# Side-chain changes in a minibinder against a bacterial YCII-related domain-containing protein

Target sequence: MQFVVTAYDHTDPEAFNRRLENRQAHLEGIRAMAKEGTFISGGAILNDEGRMVGSTVHVEFENREALDLWLKSDPYVTGRVWNEIDVREIKLVNITT

Starting binder, 67 residues: SEEEREELIEKIRLQLEDFIDDVEDAIRFARRSGSGSASDRAYLRAMIAYLIRQAFRILALIIELLR

Backbone model:
């Protein structure tokens, strides 16, 4: 099953510092997921001023329960970077160039 | 071991790639904000402080190759 995860960061003054502190561990987890085929694509959501305010991720998991286990362990969740998390099932197209 | 050395070399390469991406993000933000507000300068300072910490971590890993 493929999902889009759209997450917005906490808005307290320290939220961006928590994102920076957890970035390395988050990317290590994302690389492990990419190697397994569970991470497809993603990146930071920017506001109109160009500040990082969230993340969007395309993932593939066996089911919703497997996705929920990942979210419980992701450093951006455990490190209180992501506040509001939306999950929706999607179907990605295969476009080769 | 030779395997441990190759793993260390690969770890350094990945952290350099991430570091370059983070530098590009800081440059992009600096260009977009121009002379910027006080809060824009504070945001850029946080990005720069992070870059400095990551640069030292990468140097420490490179020094580890001497073991």
């Amino acid at each position: 099953m493929q999902f889009v995860v759209t997450a917005y960061d906490h808005t307290d003054p320290e939220a961006f510092n928590r994102r920076l502190e957890n970035r390395q561990a988050h990317l290590e987890g994302i690389r492990a997921m990419a190697k397994e085929g569970t991470f497809i694509s993603g990146g930071a959501i920017l506001n109109d001023e160009g500040r990082m305010v969230g993340s969007t991720v395309h993932v593939e998991f066996e089911n919703r329960e497997a996705l929920d286990l990942w979210l419980k362990s992701d450093p951006y969740v455990t490190g209180r970077v992501w506040n509001e998390i939306d999950v929706r099932e999607i179907k990605l197209v295969n476009i080769t160039t | 071991s030779e395997e441990e050395r190759e793993e260390l070399i690969e770890k350094i390469r990945l952290q350099l790639e991430d570091f370059i991406d983070d530098v590009e993000d800081a440059i992009r933000f600096a260009r977009r904000s121009g002379s910027g507000s006080a809060s824009d300068r504070a945001y850029l300072r946080a990005m720069i402080a992070y870059l400095i910490r990551q640069a030292f971590r990468i140097l420490a890993l490179i020094i580890e190759l001497l073991r």

The target site combines a helical surface, including Phe16, Leu20, Arg23, Gln24 and Arg31, with strand residue Leu46 and the loop from Asn47 to Met52. The binder meets it with two helices.

All structures and binding effects here are a prediction model's estimates, not measurements. Each candidate is built on and compared with the reference, the best design so far, initially the starting binder.

## Q15M/D22N/D40E

Q: Might the Q15M/D22N/D40E candidate be expected to bind more poorly?

A: Yes, poorer binding is expected, and the candidate cannot be placed reliably. D22N removes the charge paired with target Arg23, D40E lengthens the acid paired with target Arg51, and Q15M alters a marginal contact with target Gln24. Disturbed salt bridges may be responsible.

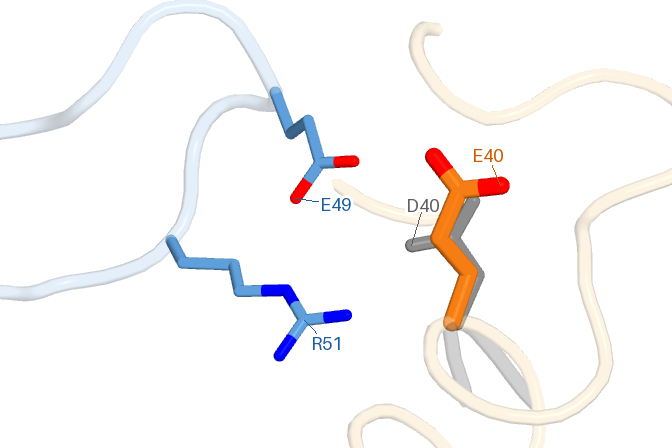
D40E beside target Glu49 and Arg51, with the old side chain gray, the new one orange and target residues blue. These views use one predicted model apiece and draw its polar contacts as dashes; the text goes by what most predictions agree on, which may be fewer bonds.

## Q15E/D40G/Y43W

Q: Could you tell me whether Q15E/D40G/Y43W is likely to hurt the interaction?

A: Yes, it likely hurts greatly, leaving no dependable bound structure. Glycine cannot keep binder Asp40's salt bridge to target Arg51, and tryptophan lacks the hydroxyl through which binder Tyr43 probably bonds to the target's Met52 backbone.

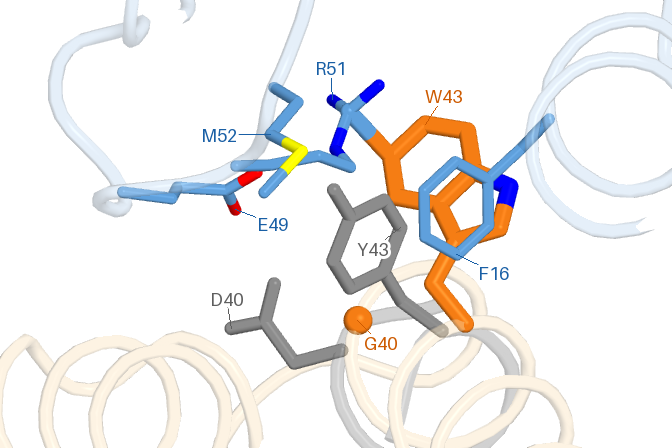
Y43W/D40G with target Phe16, Glu49, Arg51 and Met52.

## D25A/Y43E/Y50F

Q: If D25A/Y43E/Y50F were made, would you predict a stronger or weaker binder?

A: Far weaker in prediction, with its placement uncertain. Y43E puts an acid where a ring rests against target Phe16, a plausible cost. The other changes trim side chains touching target Met52, Leu20 and Arg23, so blame cannot be assigned.

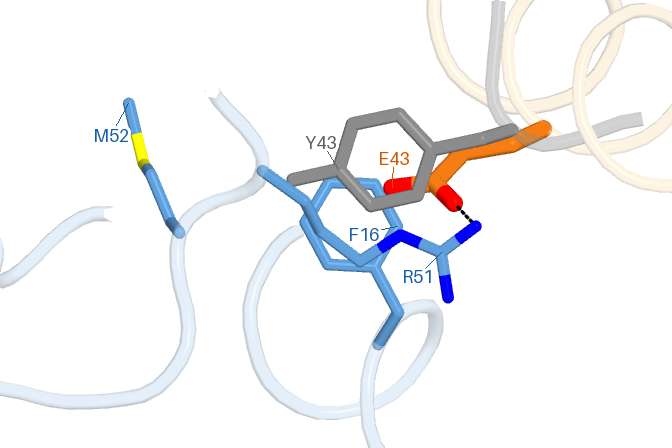
Y43E with target Phe16, Arg51 and Met52.

## L14E/D22Q/Y43Q

Q: Might L14E/D22Q/Y43Q be expected to bind more poorly?

A: Yes, poorer binding is predicted, without a trustworthy binding geometry. The binder gives up a leucine against target Arg31, an acid facing Arg23 and a ring against Phe16; any of these could matter.

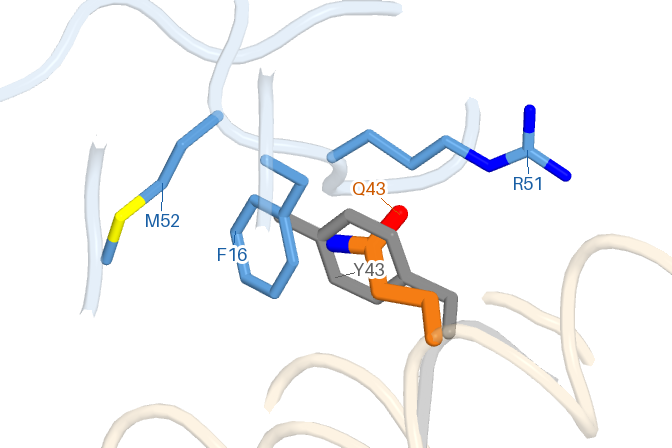
Y43Q with target Phe16, Arg51 and Met52.

## L14N/Q54T

Q: Is L14N/Q54T likely to hurt the interaction?

A: No, it is predicted to help, and both changes enter the reference. On helix 1, Asn14 stays against target Arg31 and adds a hydrogen bond from its own backbone, while binder Glu17 gains a salt bridge to that arginine. On helix 2, Thr54 loses a faint contact with target Gln24. Richer polar pairing around Arg31 may explain the gain, though neither change is tested alone.

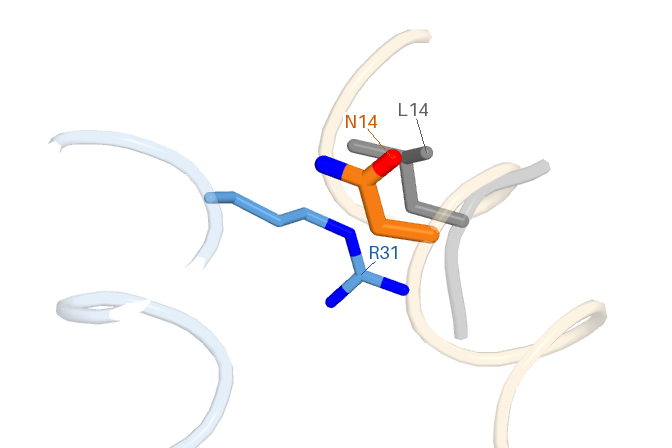
L14N with target Arg31.

## Q15R

Q: With Q15R, would you expect a stronger or weaker binder?

A: Neither; predicted binding is comparable, so the reference stands. Binder Arg15 hydrogen-bonds to target Gln24, which glutamine only grazes, but binder Arg57 loses its hold there. One arginine seems simply to replace the other.

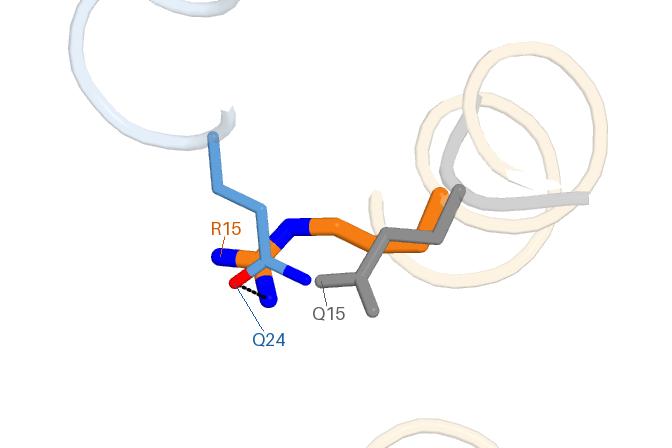
Q15R with target Gln24.

## D40Y/A46H

Q: Might D40Y/A46H be expected to bind more poorly?

A: Yes, much poorer binding is expected. On helix 2, Tyr40 forfeits the salt bridge to target Arg51, while His46 reaches target Asn17 as well as Phe16. Lost charge pairing or added bulk may outweigh new bonds elsewhere, to target Lys35 and Glu49.

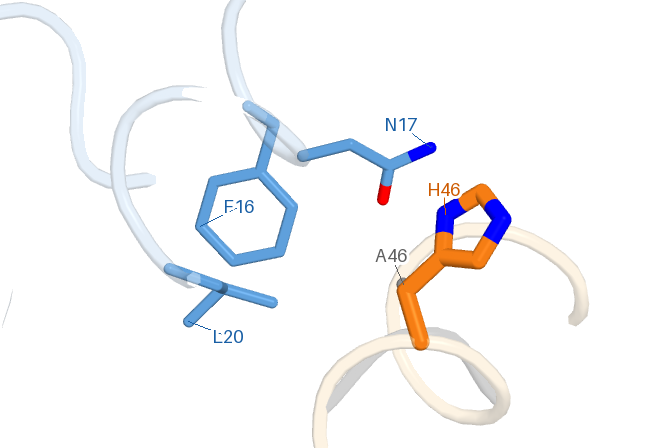
A46H with target Phe16, Asn17 and Leu20.

## D25L/F29L/Y50L

Q: Could you say whether D25L/F29L/Y50L is likely to hurt binding?

A: Yes, it likely hurts severely, and no reliable complex emerges. In the reference, binder Phe29 covers target Gly50 and Arg51, and binder Tyr50 covers target Leu20 and Arg23. Leucine is hydrophobic but may substitute poorly for these flat rings; D25L could also contribute.

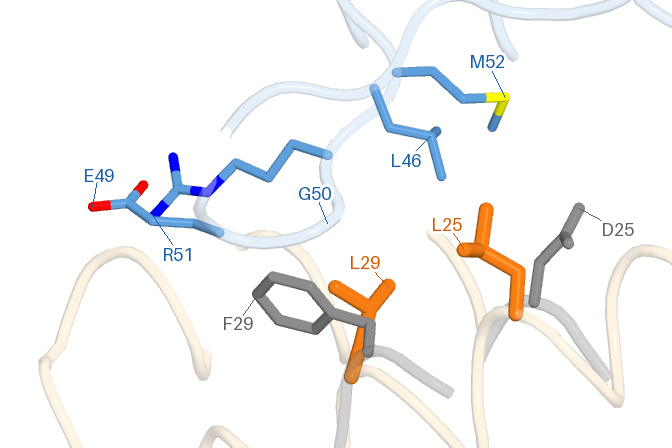
F29L/D25L with target Leu46, Gly50, Arg51 and Met52.

## Y43Q

Q: If Y43Q alone were made, would you predict a stronger or weaker binder?

A: Far weaker, by prediction. Binder Gln43 still meets target Phe16 and Arg51, but hydrogen-bonds to Arg51 in place of the Met52 backbone. Binder Glu17 also loses its salt bridge. This suggests that the ring, the bond to Met52 or both are important.

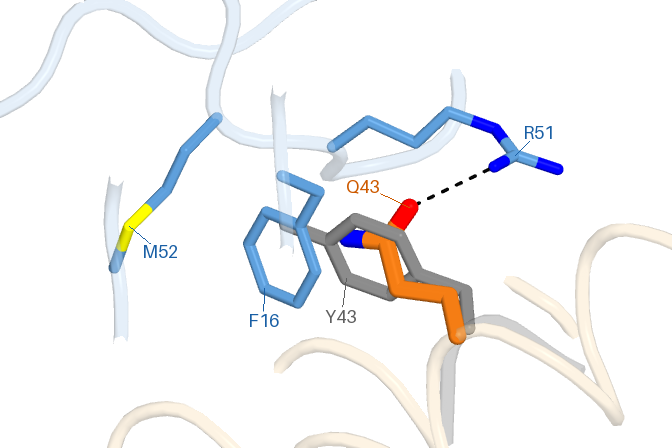
Y43Q with target Phe16, Arg51 and Met52.

## M47L

Q: Might M47L be expected to bind more poorly?

A: No; predicted binding is similar, and the reference is kept. Either hydrophobic side chain on helix 2 rests against target Phe16. Elsewhere, a bond gained to the target's Asp48 backbone may offset contacts lost with its Arg31, Arg51 and Met52.

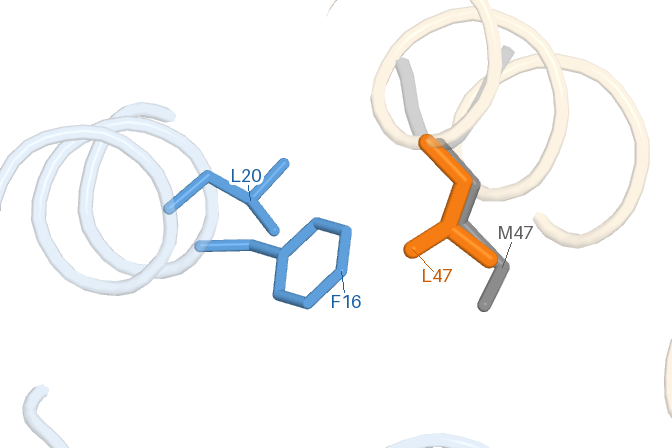
M47L with target Phe16 and Leu20.

## E17W/D40Q/A46E

Q: Is E17W/D40Q/A46E likely to hurt the interaction?

A: Yes, it likely does. Binder Trp17 and Gln40 surrender salt bridges to target Arg31 and Arg51, and binder Glu46 sets a charge against the target's nonpolar Phe16. Each is a plausible cost.

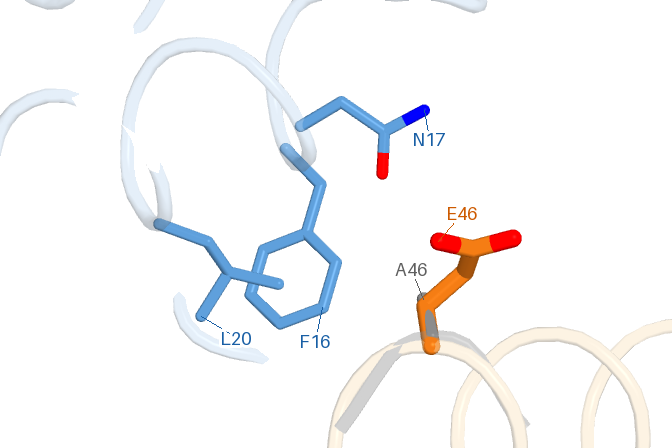
A46E with target Phe16, Asn17 and Leu20.

## D18Q/Y43V/A46F

Q: With D18Q/Y43V/A46F, would you expect a stronger or weaker binder?

A: A much weaker one is expected, with no clear binding arrangement. D18Q neutralizes a partner of target Arg31. Beside target Phe16, Y43V removes a ring and A46F adds one, apparently without compensating.

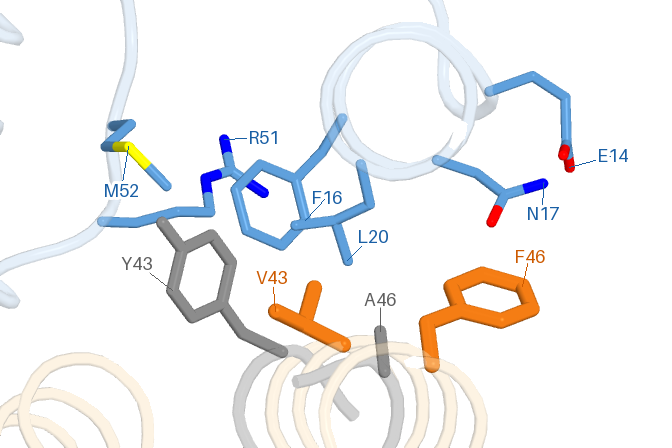
Y43V/A46F with target Phe16, Asn17, Leu20, Arg51 and Met52.

## Q15Y/S39Q/D40E

Q: Might Q15Y/S39Q/D40E be expected to bind more poorly?

A: Yes, poorer binding is expected. Binder Tyr15 settles against target Gln24 as binder Arg57 loses packing there. Binder Gln39 and Glu40 both let go of target Arg51, hinting that position 40 needs suitable length as well as charge.

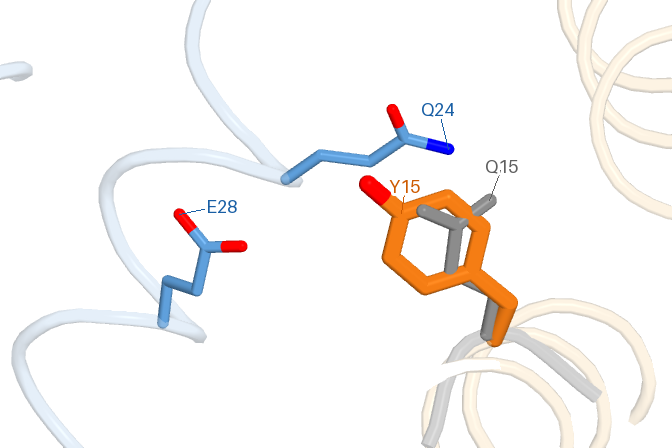
Q15Y with target Gln24 and Glu28.

## Y43W

Q: Could you tell me whether Y43W alone is likely to hurt binding?

A: Yes, a large loss is predicted. Binder Trp43 still touches target Phe16 and Arg51, but the bond to the Met52 backbone disappears, as do contacts from binder Glu17, Ser39 and Met47. New contacts with target Lys35 and Glu49 do not rescue it. An aromatic ring alone seems insufficient here.

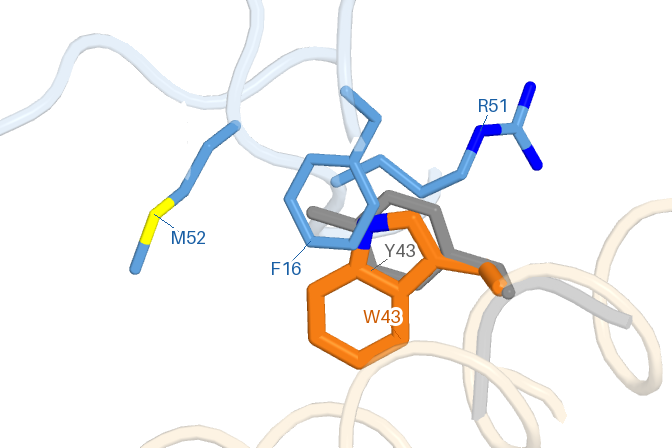
Y43W with target Phe16, Arg51 and Met52.

## S35P/S39A/M47L

Q: If S35P/S39A/M47L were made, would you predict a stronger or weaker binder?

A: Stronger in prediction, so all three join the reference. In the binder, Pro35 makes no lasting target contact, Ala39 drops the hydrogen bond to target Arg51, and Leu47 only brushes target Phe16 and Leu20. Other contacts come and go, including a new salt bridge from binder Glu10 to target Lys35, without clearly explaining the gain. Proline might stiffen the loop between the helices, but it is not tested alone.

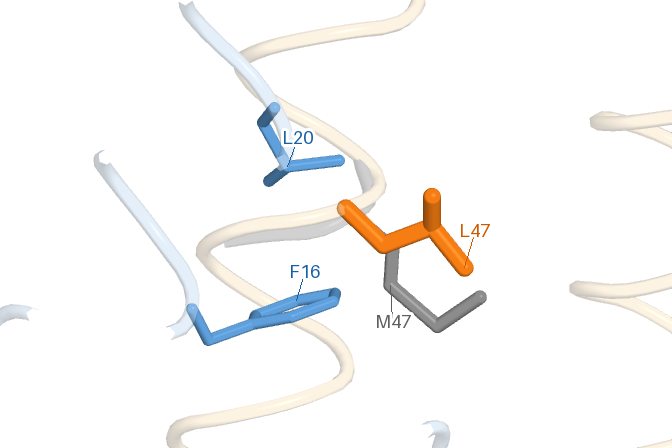
M47L with target Phe16 and Leu20.

## Q15V

Q: Might Q15V be expected to bind more poorly?

A: No; similar binding is predicted, and the reference keeps Gln15. Valine largely withdraws from target Gln24, and binder Asn14 loses its backbone bond. A new hydrogen bond from binder Thr54 to Gln24 may compensate.

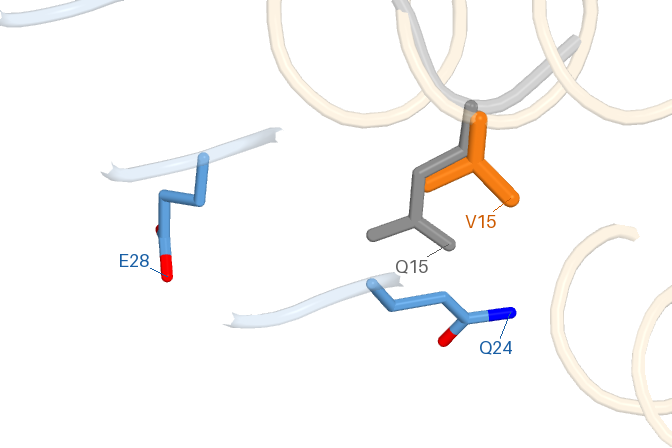
Q15V with target Gln24 and Glu28.

## F29R/Y50M/R57T

Q: Is F29R/Y50M/R57T likely to hurt the interaction?

A: Yes, it likely hurts greatly, and the bound position becomes uncertain. F29R introduces positive charge near target Arg51, Y50M removes the ring against target Leu20 and Arg23, and R57T shortens a partner of target Gln24. Repulsion and lost packing are both possible causes.

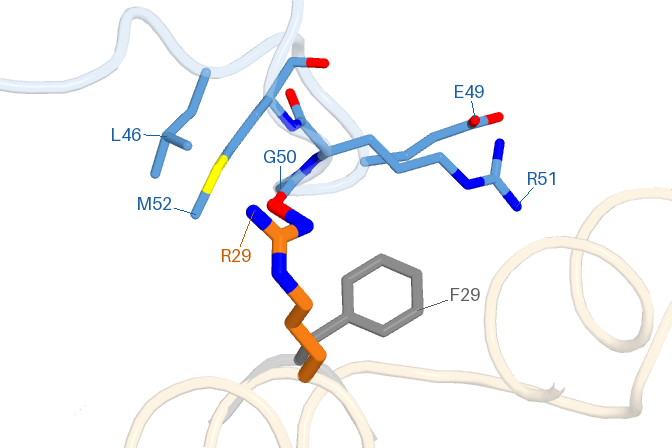
F29R with target Glu49, Gly50, Arg51 and Met52.

## D25Y

Q: With D25Y, would you expect a stronger or weaker binder?

A: A stronger one is predicted, and it becomes the reference. On helix 1, Asp25 scarcely reaches target Met52, whereas Tyr25 lies against target Leu46 and Met52 and hydrogen-bonds to the Gly50 backbone. Tyrosine probably suits this spot by covering nonpolar surface while offering a hydroxyl. Binder Glu17 regains its salt bridge, though binder Arg57 loses its hydrogen bond.

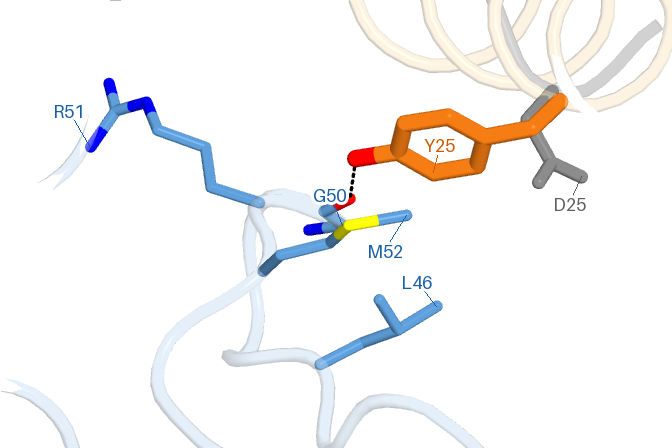
D25Y with target Leu46, Gly50, Arg51 and Met52.

## L14N/D25Y/S35P/S39A/M47L/Q54T

The best design carries these changes and is predicted to bind far better than the start, with a confidently modelled interface.

Final sequence: SEEEREELIEKIRNQLEDFIDDVEYAIRFARRSGPGSAADRAYLRALIAYLIRTAFRILALIIELLR

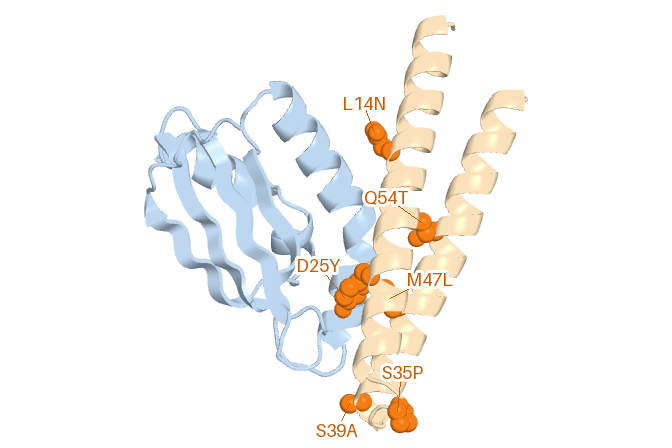
The final complex, with the target pale blue, the binder pale orange and side chains that differ from the start as orange spheres.

## What this target wants

The predictions favor binder tyrosines that both cover target side chains and bond to the backbone of the target's loop. Single changes support this at position 25, where tyrosine beats aspartate, and at 43, where glutamine and tryptophan fall far short. Rings at binder positions 29 and 50 and a small residue at 46 also appear preferred, though that evidence comes from combined changes.

Around these, the favored design pairs binder acids with basic target residues: Glu10 with Lys35, Glu17 and Asp18 with Arg31, Asp22 with Arg23, and Asp40 with Arg51. Binder Asn14 adds polar contact at target Arg31. Binder position 15 tolerates glutamine, arginine or valine, and 47 accepts methionine or leucine.

The predictions argue against replacing binder Tyr43 and, less directly, against removing the other interface rings, enlarging Ala46, or altering Asp18, Asp22 or Asp40.